# Changes to a nanobody at its interface with HypA

Target, hydrogenase maturation factor HypA from Mycolicibacterium parafortuitum: MHEMAITLSVVDAVCEHAAGRRVHEVRLEVGALCAVVPDSMQFCFELATEGTAAAGARLDIDVRPGTGHCRTCGDDFVLADLILLCRCGSADIEVTAGRDILIRSMEVS

Starting nanobody (VHH): QVQLVESGGGLVQVGGSLRLSCVVSGSFFSLQTVGWYRQAPGKRREMVADIDIFGTTDYAGSVKGRFTISRDNAKKTSYLQMNNVKPEDTGVYYCRLESSRDYWGQGTQVTVSS

The two are predicted to dock like this:
């Protein structure tokens, strides 16, 4: 499951940084080109955090657009999805951002 | 603080092979796309290869079939296997972590001699 695999990686990272403290909230920025459905990730997070320091924690997801560079015309542009097509008509696109997940902040005690 | 340390560069004969490594610390490596870029003297830095958080790879046309990118999330390391190297592969090779705040290594020199 695409969202579950990503969510497990997020929970591992969250728990590592919590260092034994209880996690109350996690704020994520998710690149649009990860193709994550936020509601699906919310569900996966609830399941993946059971029995961990992050059990019951609130998850805030902000989807951030990606960027691309056209190798044909040299234009740089925003990518909101996986349709890699330049205004010039070229599909020869380098993805330059939007394929990562950032743990922006955590609230712990 | 995120650090990227490239290694494995050096002198290699035309047609030879070289393996570059990028060791990352201070980041959630498994949640980031990692890429290799290169810059020859007098040229712009160009993408060589990248590998996303799912392991999906992309390559510049000039290296496709000759170079292979990989990652080992447990070791927080990316590798670039360079085979059948050509003089045009000469340059400084940089590791990049793709994020809203890009992180770059200091680079490792690769020199292809005839």

The site on HypA combines a largely hydrophobic helical face, including Ile6, Val10 and Ala13, with a neighboring stretch of strand and loop from Glu94 to Ile103. The nanobody's CDR1 and CDR2 meet the helix and reach into that stretch, while CDR3 and two framework residues lie along it. Numbering is sequential in each chain and follows no antibody scheme.

All structures and effects described here come from computation, not experiment. Each trial makes one change to the working design, the best so far.

## Trial 1: D52W

D52W places a large aromatic ring in CDR2, where Asp52 has no steady contact with HypA. Predicted affinity decreases. Trp52 reaches the target's Leu82 and Arg99, but the nanobody's Met47 and Glu98 lose their packing on target Glu94 and Thr96. The ring may gain its contacts by unsettling the rest of the interface, and Asp52 stays.

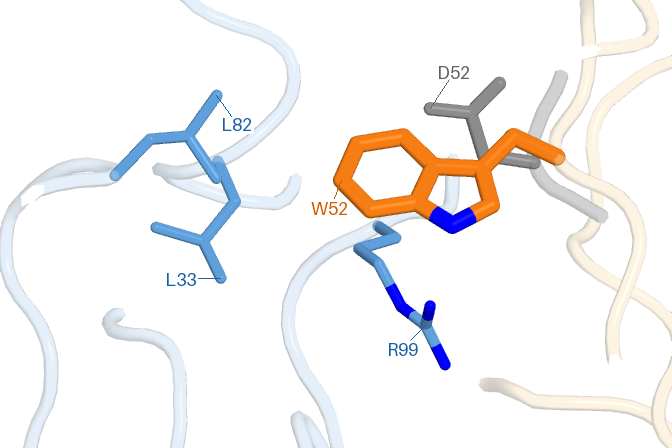
D52W near target Leu82 and Arg99, with the old side chain in gray, the new one in orange and target residues in blue. The close-ups each come from a single predicted structure, whose polar contacts are dashed; the discussion ignores those that don't recur across predictions.

## Trial 2: T33W

Thr33 in CDR1 rests against the target's Arg99 and hydrogen-bonds to its backbone. T33W is computed to be unfavorable. Tryptophan still touches Arg99, and CDR3 picks up contacts with target Asp100, but the hydrogen bond from position 33 is gone. The small hydroxyl-bearing threonine probably suits this backbone better, and it is retained.

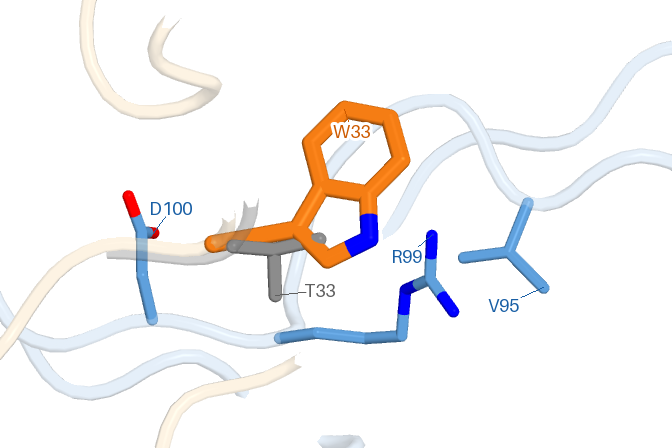
T33W beside target Val95, Arg99 and Asp100.

## Trial 3: S100G

S100G removes a CDR3 side chain that only grazes the target's Glu29, Arg64, Asp100 and Leu102. Predicted affinity increases. Gly100 makes a backbone hydrogen bond to target Asp100, and the nanobody's Glu98 now packs on that aspartate, giving up its contact with Thr96 and its salt bridge with Arg99. Glycine's small size and backbone freedom may let the loop settle more comfortably. S100G joins the working design.

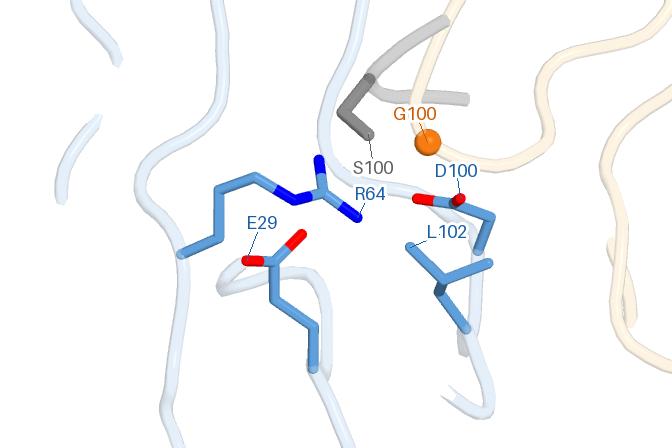
S100G with target Glu29, Arg64, Asp100 and Leu102.

## Trial 4: T33D

T33D puts a negative charge where the nanobody's Thr33 touches target Arg99 and bonds to its backbone. Predicted affinity decreases sharply. Asp33 forms a salt bridge with the arginine but, like tryptophan, loses the backbone hydrogen bond. That loss, perhaps with the cost of burying a carboxylate, appears to outweigh the charge pairing. Thr33 remains.

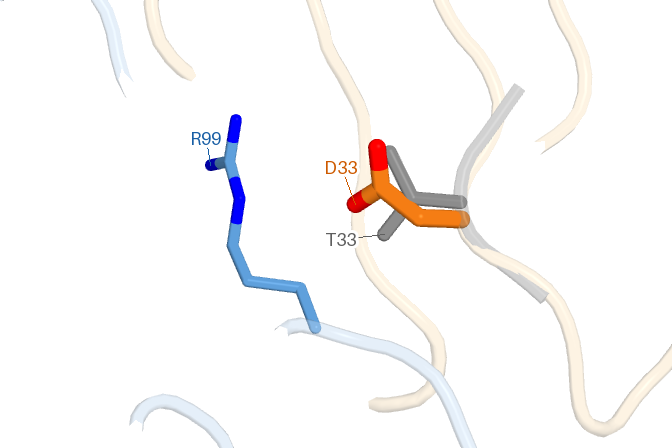
T33D next to target Arg99.

## Trial 5: G100V

G100V adds a branched side chain to the CDR3 glycine whose backbone bonds to target Asp100. The change is computed to be unfavorable. Val100 packs on the target's Arg64 and Leu102, but the backbone bond disappears, as does the hydrogen bond from the nanobody's Tyr37 to target Glu94. Added bulk likely displaces the loop, so glycine is kept.

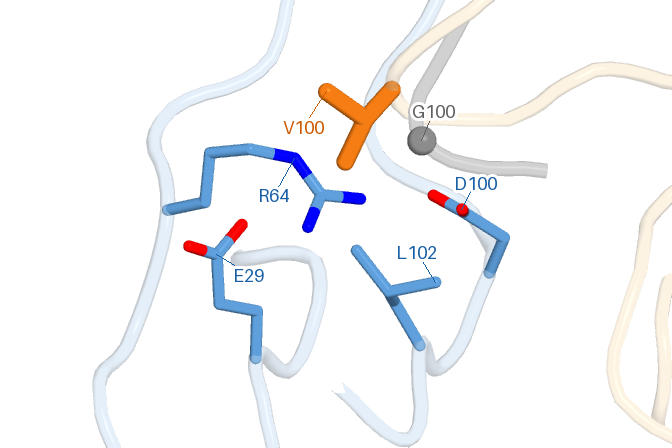
G100V among target Glu29, Arg64, Asp100 and Leu102.

## Trial 6: F54Y

In the working design, Phe54 of CDR2 lies against the target's His2, Ile6 and Cys34. With F54Y, predicted affinity increases. Tyr54 leaves Ile6 but keeps the other two contacts and hydrogen-bonds to the backbone of Cys34, which the nanobody's Ile53 now touches too. The hydroxyl plausibly anchors the ring by satisfying a backbone polar group. F54Y is carried forward alongside S100G.

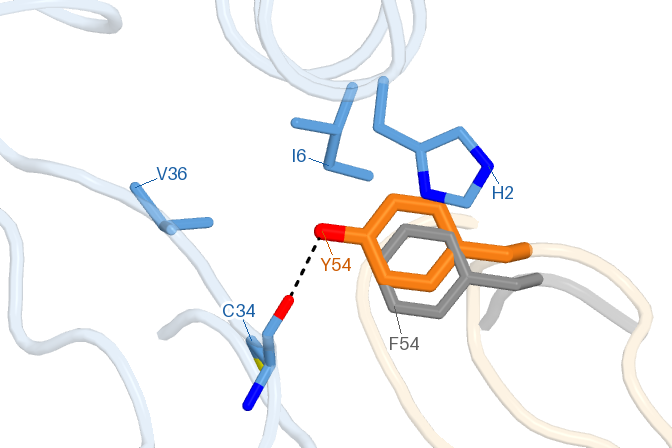
F54Y with target His2, Ile6, Cys34 and Val36.

## Trial 7: E98G

Glu98 in CDR3 packs on the target's Ala97 and Asp100, close to the latter's like charge, and hydrogen-bonds to the backbone of Gly98 and Arg99. E98G lowers predicted affinity. The glycine hardly reaches HypA, and the nanobody's Arg96 loses its bond to the backbone of target Thr96. New bonds from the nanobody's Thr33 and Ser99 to target Asp100 apparently cannot make up for the emptied space. Glu98 stays.

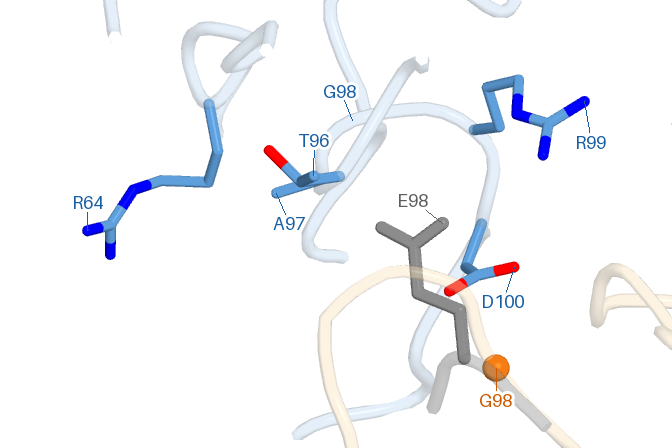
E98G beside the target segment from Thr96 to Asp100.

## Trial 8: S30R

S30R lengthens a CDR1 residue that only brushes the target's Ile6 and Ser9. Predicted affinity is essentially unchanged. Arg30 lies on Ser9 and forms a salt bridge with target Glu16. Such a pair, if exposed to water, may return little more than it costs in desolvation and lost flexibility. The change is not adopted.

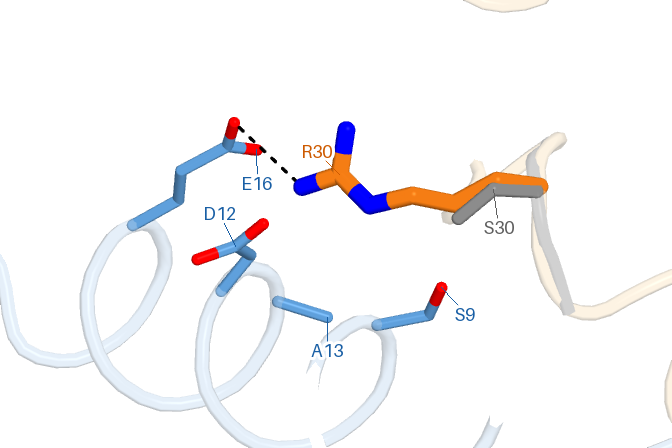
S30R along target Ser9, Asp12, Ala13 and Glu16.

## Trial 9: G100A

G100A adds a single methyl group to the CDR3 glycine that bonds to target Asp100. Predicted affinity decreases. The backbone bond survives, so it cannot alone explain glycine's advantage. The nanobody's Glu98 moves off Asp100 and regains its salt bridge with target Arg99, a pairing also seen with serine and valine at position 100. Even a small side chain seems to alter how the loop sits, and Gly100 is kept.

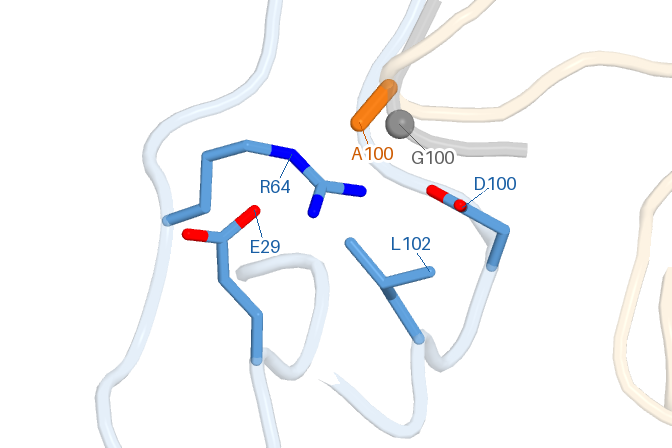
G100A near target Glu29, Arg64, Asp100 and Leu102.

## Trial 10: S30K

S30K places lysine at the CDR1 serine that skims target Ile6 and Ser9. The change is computed to be neutral. Lys30 touches the target's Ser9 and Asp12 and makes a salt bridge with the latter. Two different charge pairs now give no clear gain, suggesting that this edge of the site contributes little. Ser30 remains.

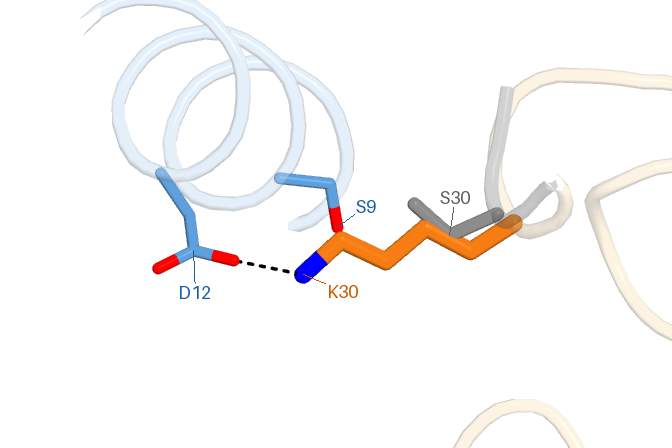
S30K with target Ser9 and Asp12.

## Trial 11: F28S

Phe28 in CDR1 covers the target's Ala13 and Ile103, and F28S exchanges its ring for a small polar group. Predicted affinity holds about steady. Ser28 makes only glancing contact with those residues and target His17, so the ring's packing seems to be worth little. With no gain, the working design keeps Phe28.

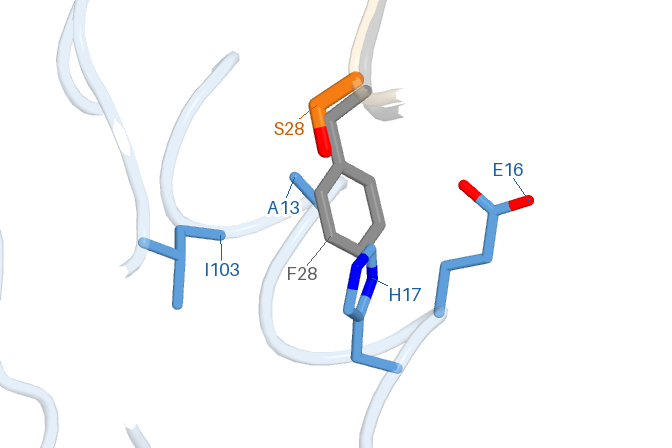
F28S facing target Ala13, Glu16, His17 and Ile103.

## Trial 12: E98K

E98K reverses the charge of the CDR3 glutamate that touches target Ala97 and Asp100 and bonds to the backbone between them. It is computed to be strongly unfavorable. Lys98 turns toward the target's Glu94 and Val95, forming a salt bridge and a hydrogen bond to backbone, but sits near the positive Arg99. The nanobody's Arg96 and Gly100 lose their bonds to target Thr96 and Asp100. Repulsion and a rearranged CDR3 probably combine, and the change is dropped.

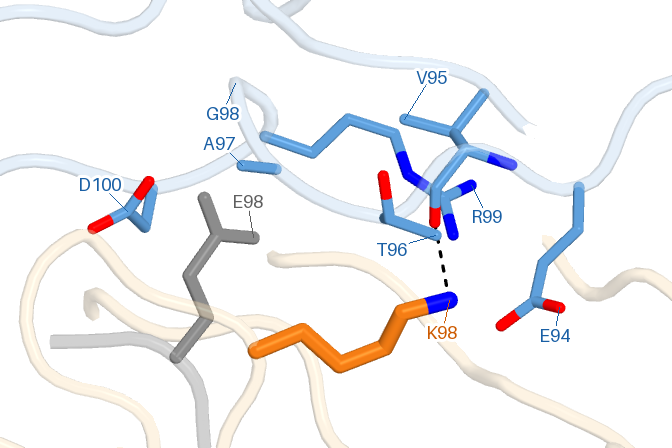
E98K along the target segment from Glu94 to Asp100.

## Trial 13: D50Q

Asp50 in CDR2 forms a salt bridge with the target's Arg99. Predicted affinity decreases with D50Q. Glutamine still touches the arginine and hydrogen-bonds to it, which suggests that the negative charge itself matters here. Asp50 is retained.

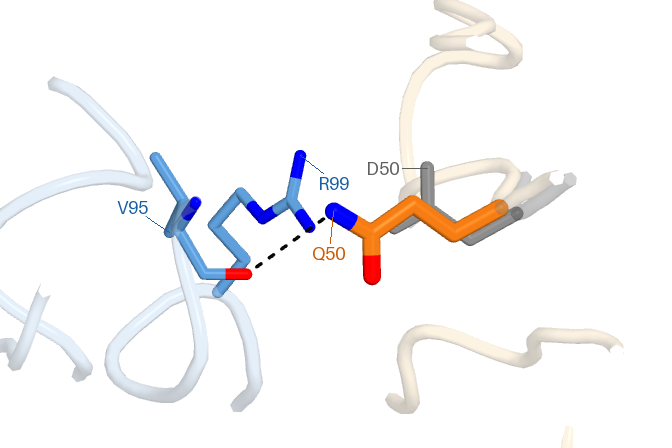
D50Q near target Val95 and Arg99.

## Trial 14: L31F

Leu31 in CDR1 nestles among the target's Ile6, Ser9, Val10 and Ile101, and pairs its backbone with that of Ile101. L31F is computed to be unfavorable. Phe31 keeps all of these contacts and also reaches target Ala13 and Ile103, so the contacts alone do not explain the result. A rigid ring may fit this hollow less well than leucine, which stays.

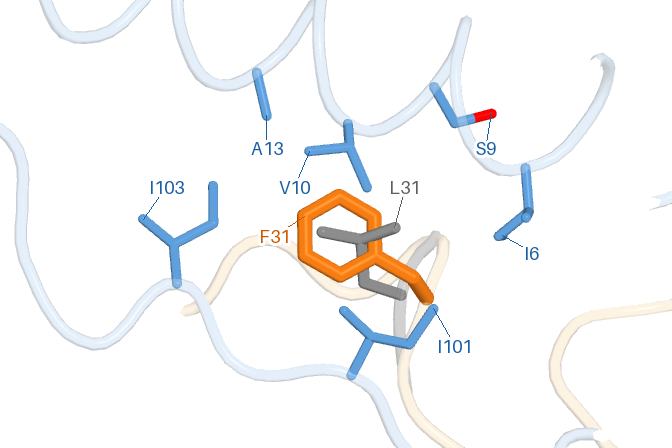
L31F among target Ile6, Ser9, Val10, Ala13, Ile101 and Ile103.

## Trial 15: L31Y

L31Y brings a ring with a hydroxyl to the leucine's place between the target's helix and Ile101. Predicted affinity decreases steeply. The complex cannot be modelled with confidence, so no new contacts can be assigned. One possibility is that tyrosine compounds a poor aromatic fit by pushing a polar group into hydrophobic surroundings. Leu31 remains.

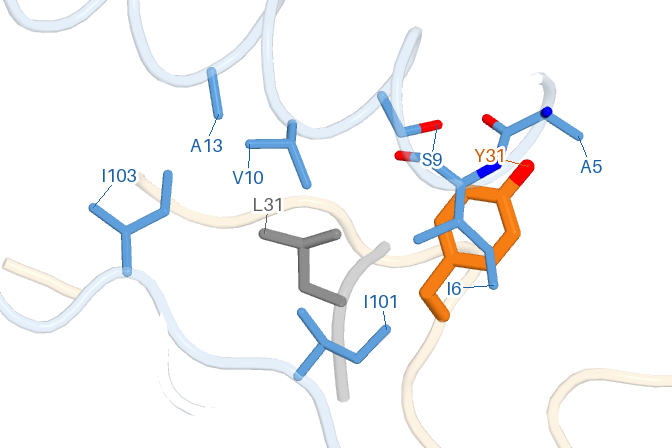
L31Y with target Ile6, Val10, Ile101 and Ile103.

## Trial 16: F28Y

F28Y adds a hydroxyl to the CDR1 ring lying on target Ala13 and Ile103. There is no appreciable shift in predicted affinity. Tyr28 keeps Ala13, leaves Ile103 and hydrogen-bonds to target His17. Together with the serine result, this points to a tolerant position, and Phe28 is left in place.

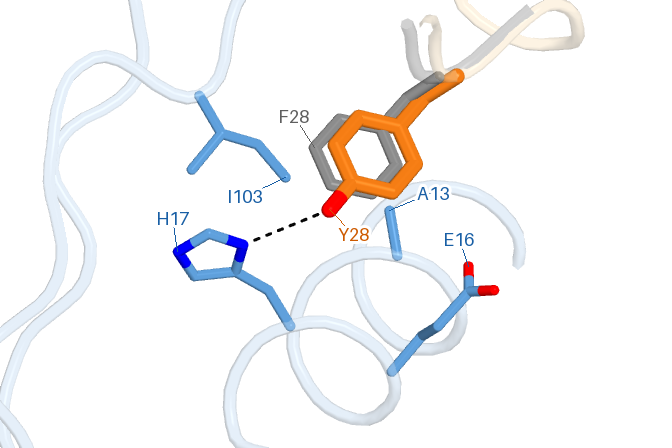
F28Y beside target Ala13, Glu16, His17 and Ile103.

## Trial 17: E98H

E98H substitutes histidine for the CDR3 glutamate that packs on target Ala97 and Asp100 and bonds to the intervening backbone. The computed effect is about neutral. His98 keeps only the Ala97 contact, and the nanobody's Gly100 loses its backbone bond, while its Tyr37 and Arg96 gain packing on target Glu94 and Thr96. Histidine may compensate by filling space that glycine leaves empty, without lysine's full positive charge. Glu98 stays.

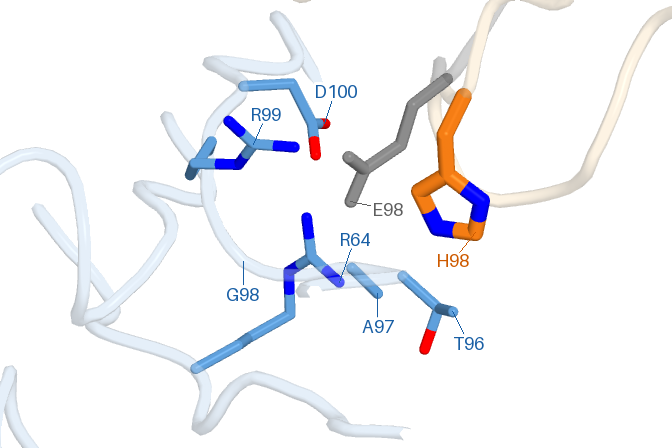
E98H beside the target segment from Thr96 to Asp100.

## The resulting design

The best design overall carries F54Y+S100G: QVQLVESGGGLVQVGGSLRLSCVVSGSFFSLQTVGWYRQAPGKRREMVADIDIYGTTDYAGSVKGRFTISRDNAKKTSYLQMNNVKPEDTGVYYCRLESGRDYWGQGTQVTVSS

Its predicted affinity is much higher than that of the starting nanobody, and its interface is modelled with confidence.

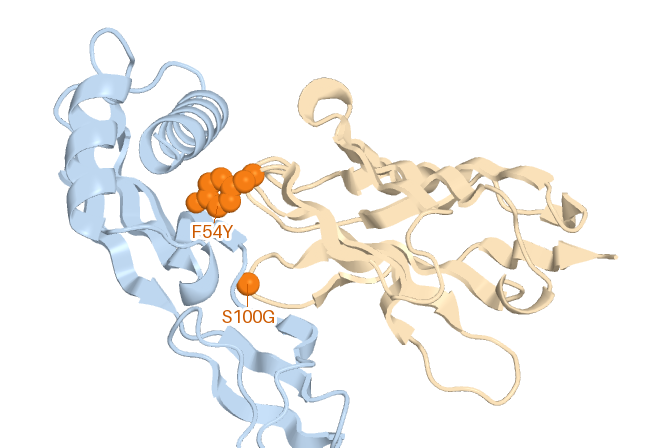
The final complex, with HypA in pale blue, the nanobody in pale orange and the changed positions, 54 and 100, as orange spheres.

## What HypA wants from a binder

The predictions favor a close fit and hydrogen bonds to the target's backbone. On the helical side, they favor leucine at nanobody position 31, between target Ile6, Val10 and Ile101, and tyrosine at 54, which reaches the backbone of target Cys34. Around target Arg99, they favor threonine at 33 for its backbone and aspartate at 50 for its charge. In CDR3, position 100 does best as glycine, and 98 accepts glutamate or histidine. Nanobody positions 28 and 30 tolerate the changes tried but gain nothing from them.

The predictions argue against aromatic rings at nanobody positions 31, 33 and 52, aspartate at 33, loss of the charge at 50, glycine or lysine at 98, and even a small side chain at 100. Extra packing or a new salt bridge does not by itself raise predicted affinity, particularly when it displaces an existing hydrogen bond to the target's backbone.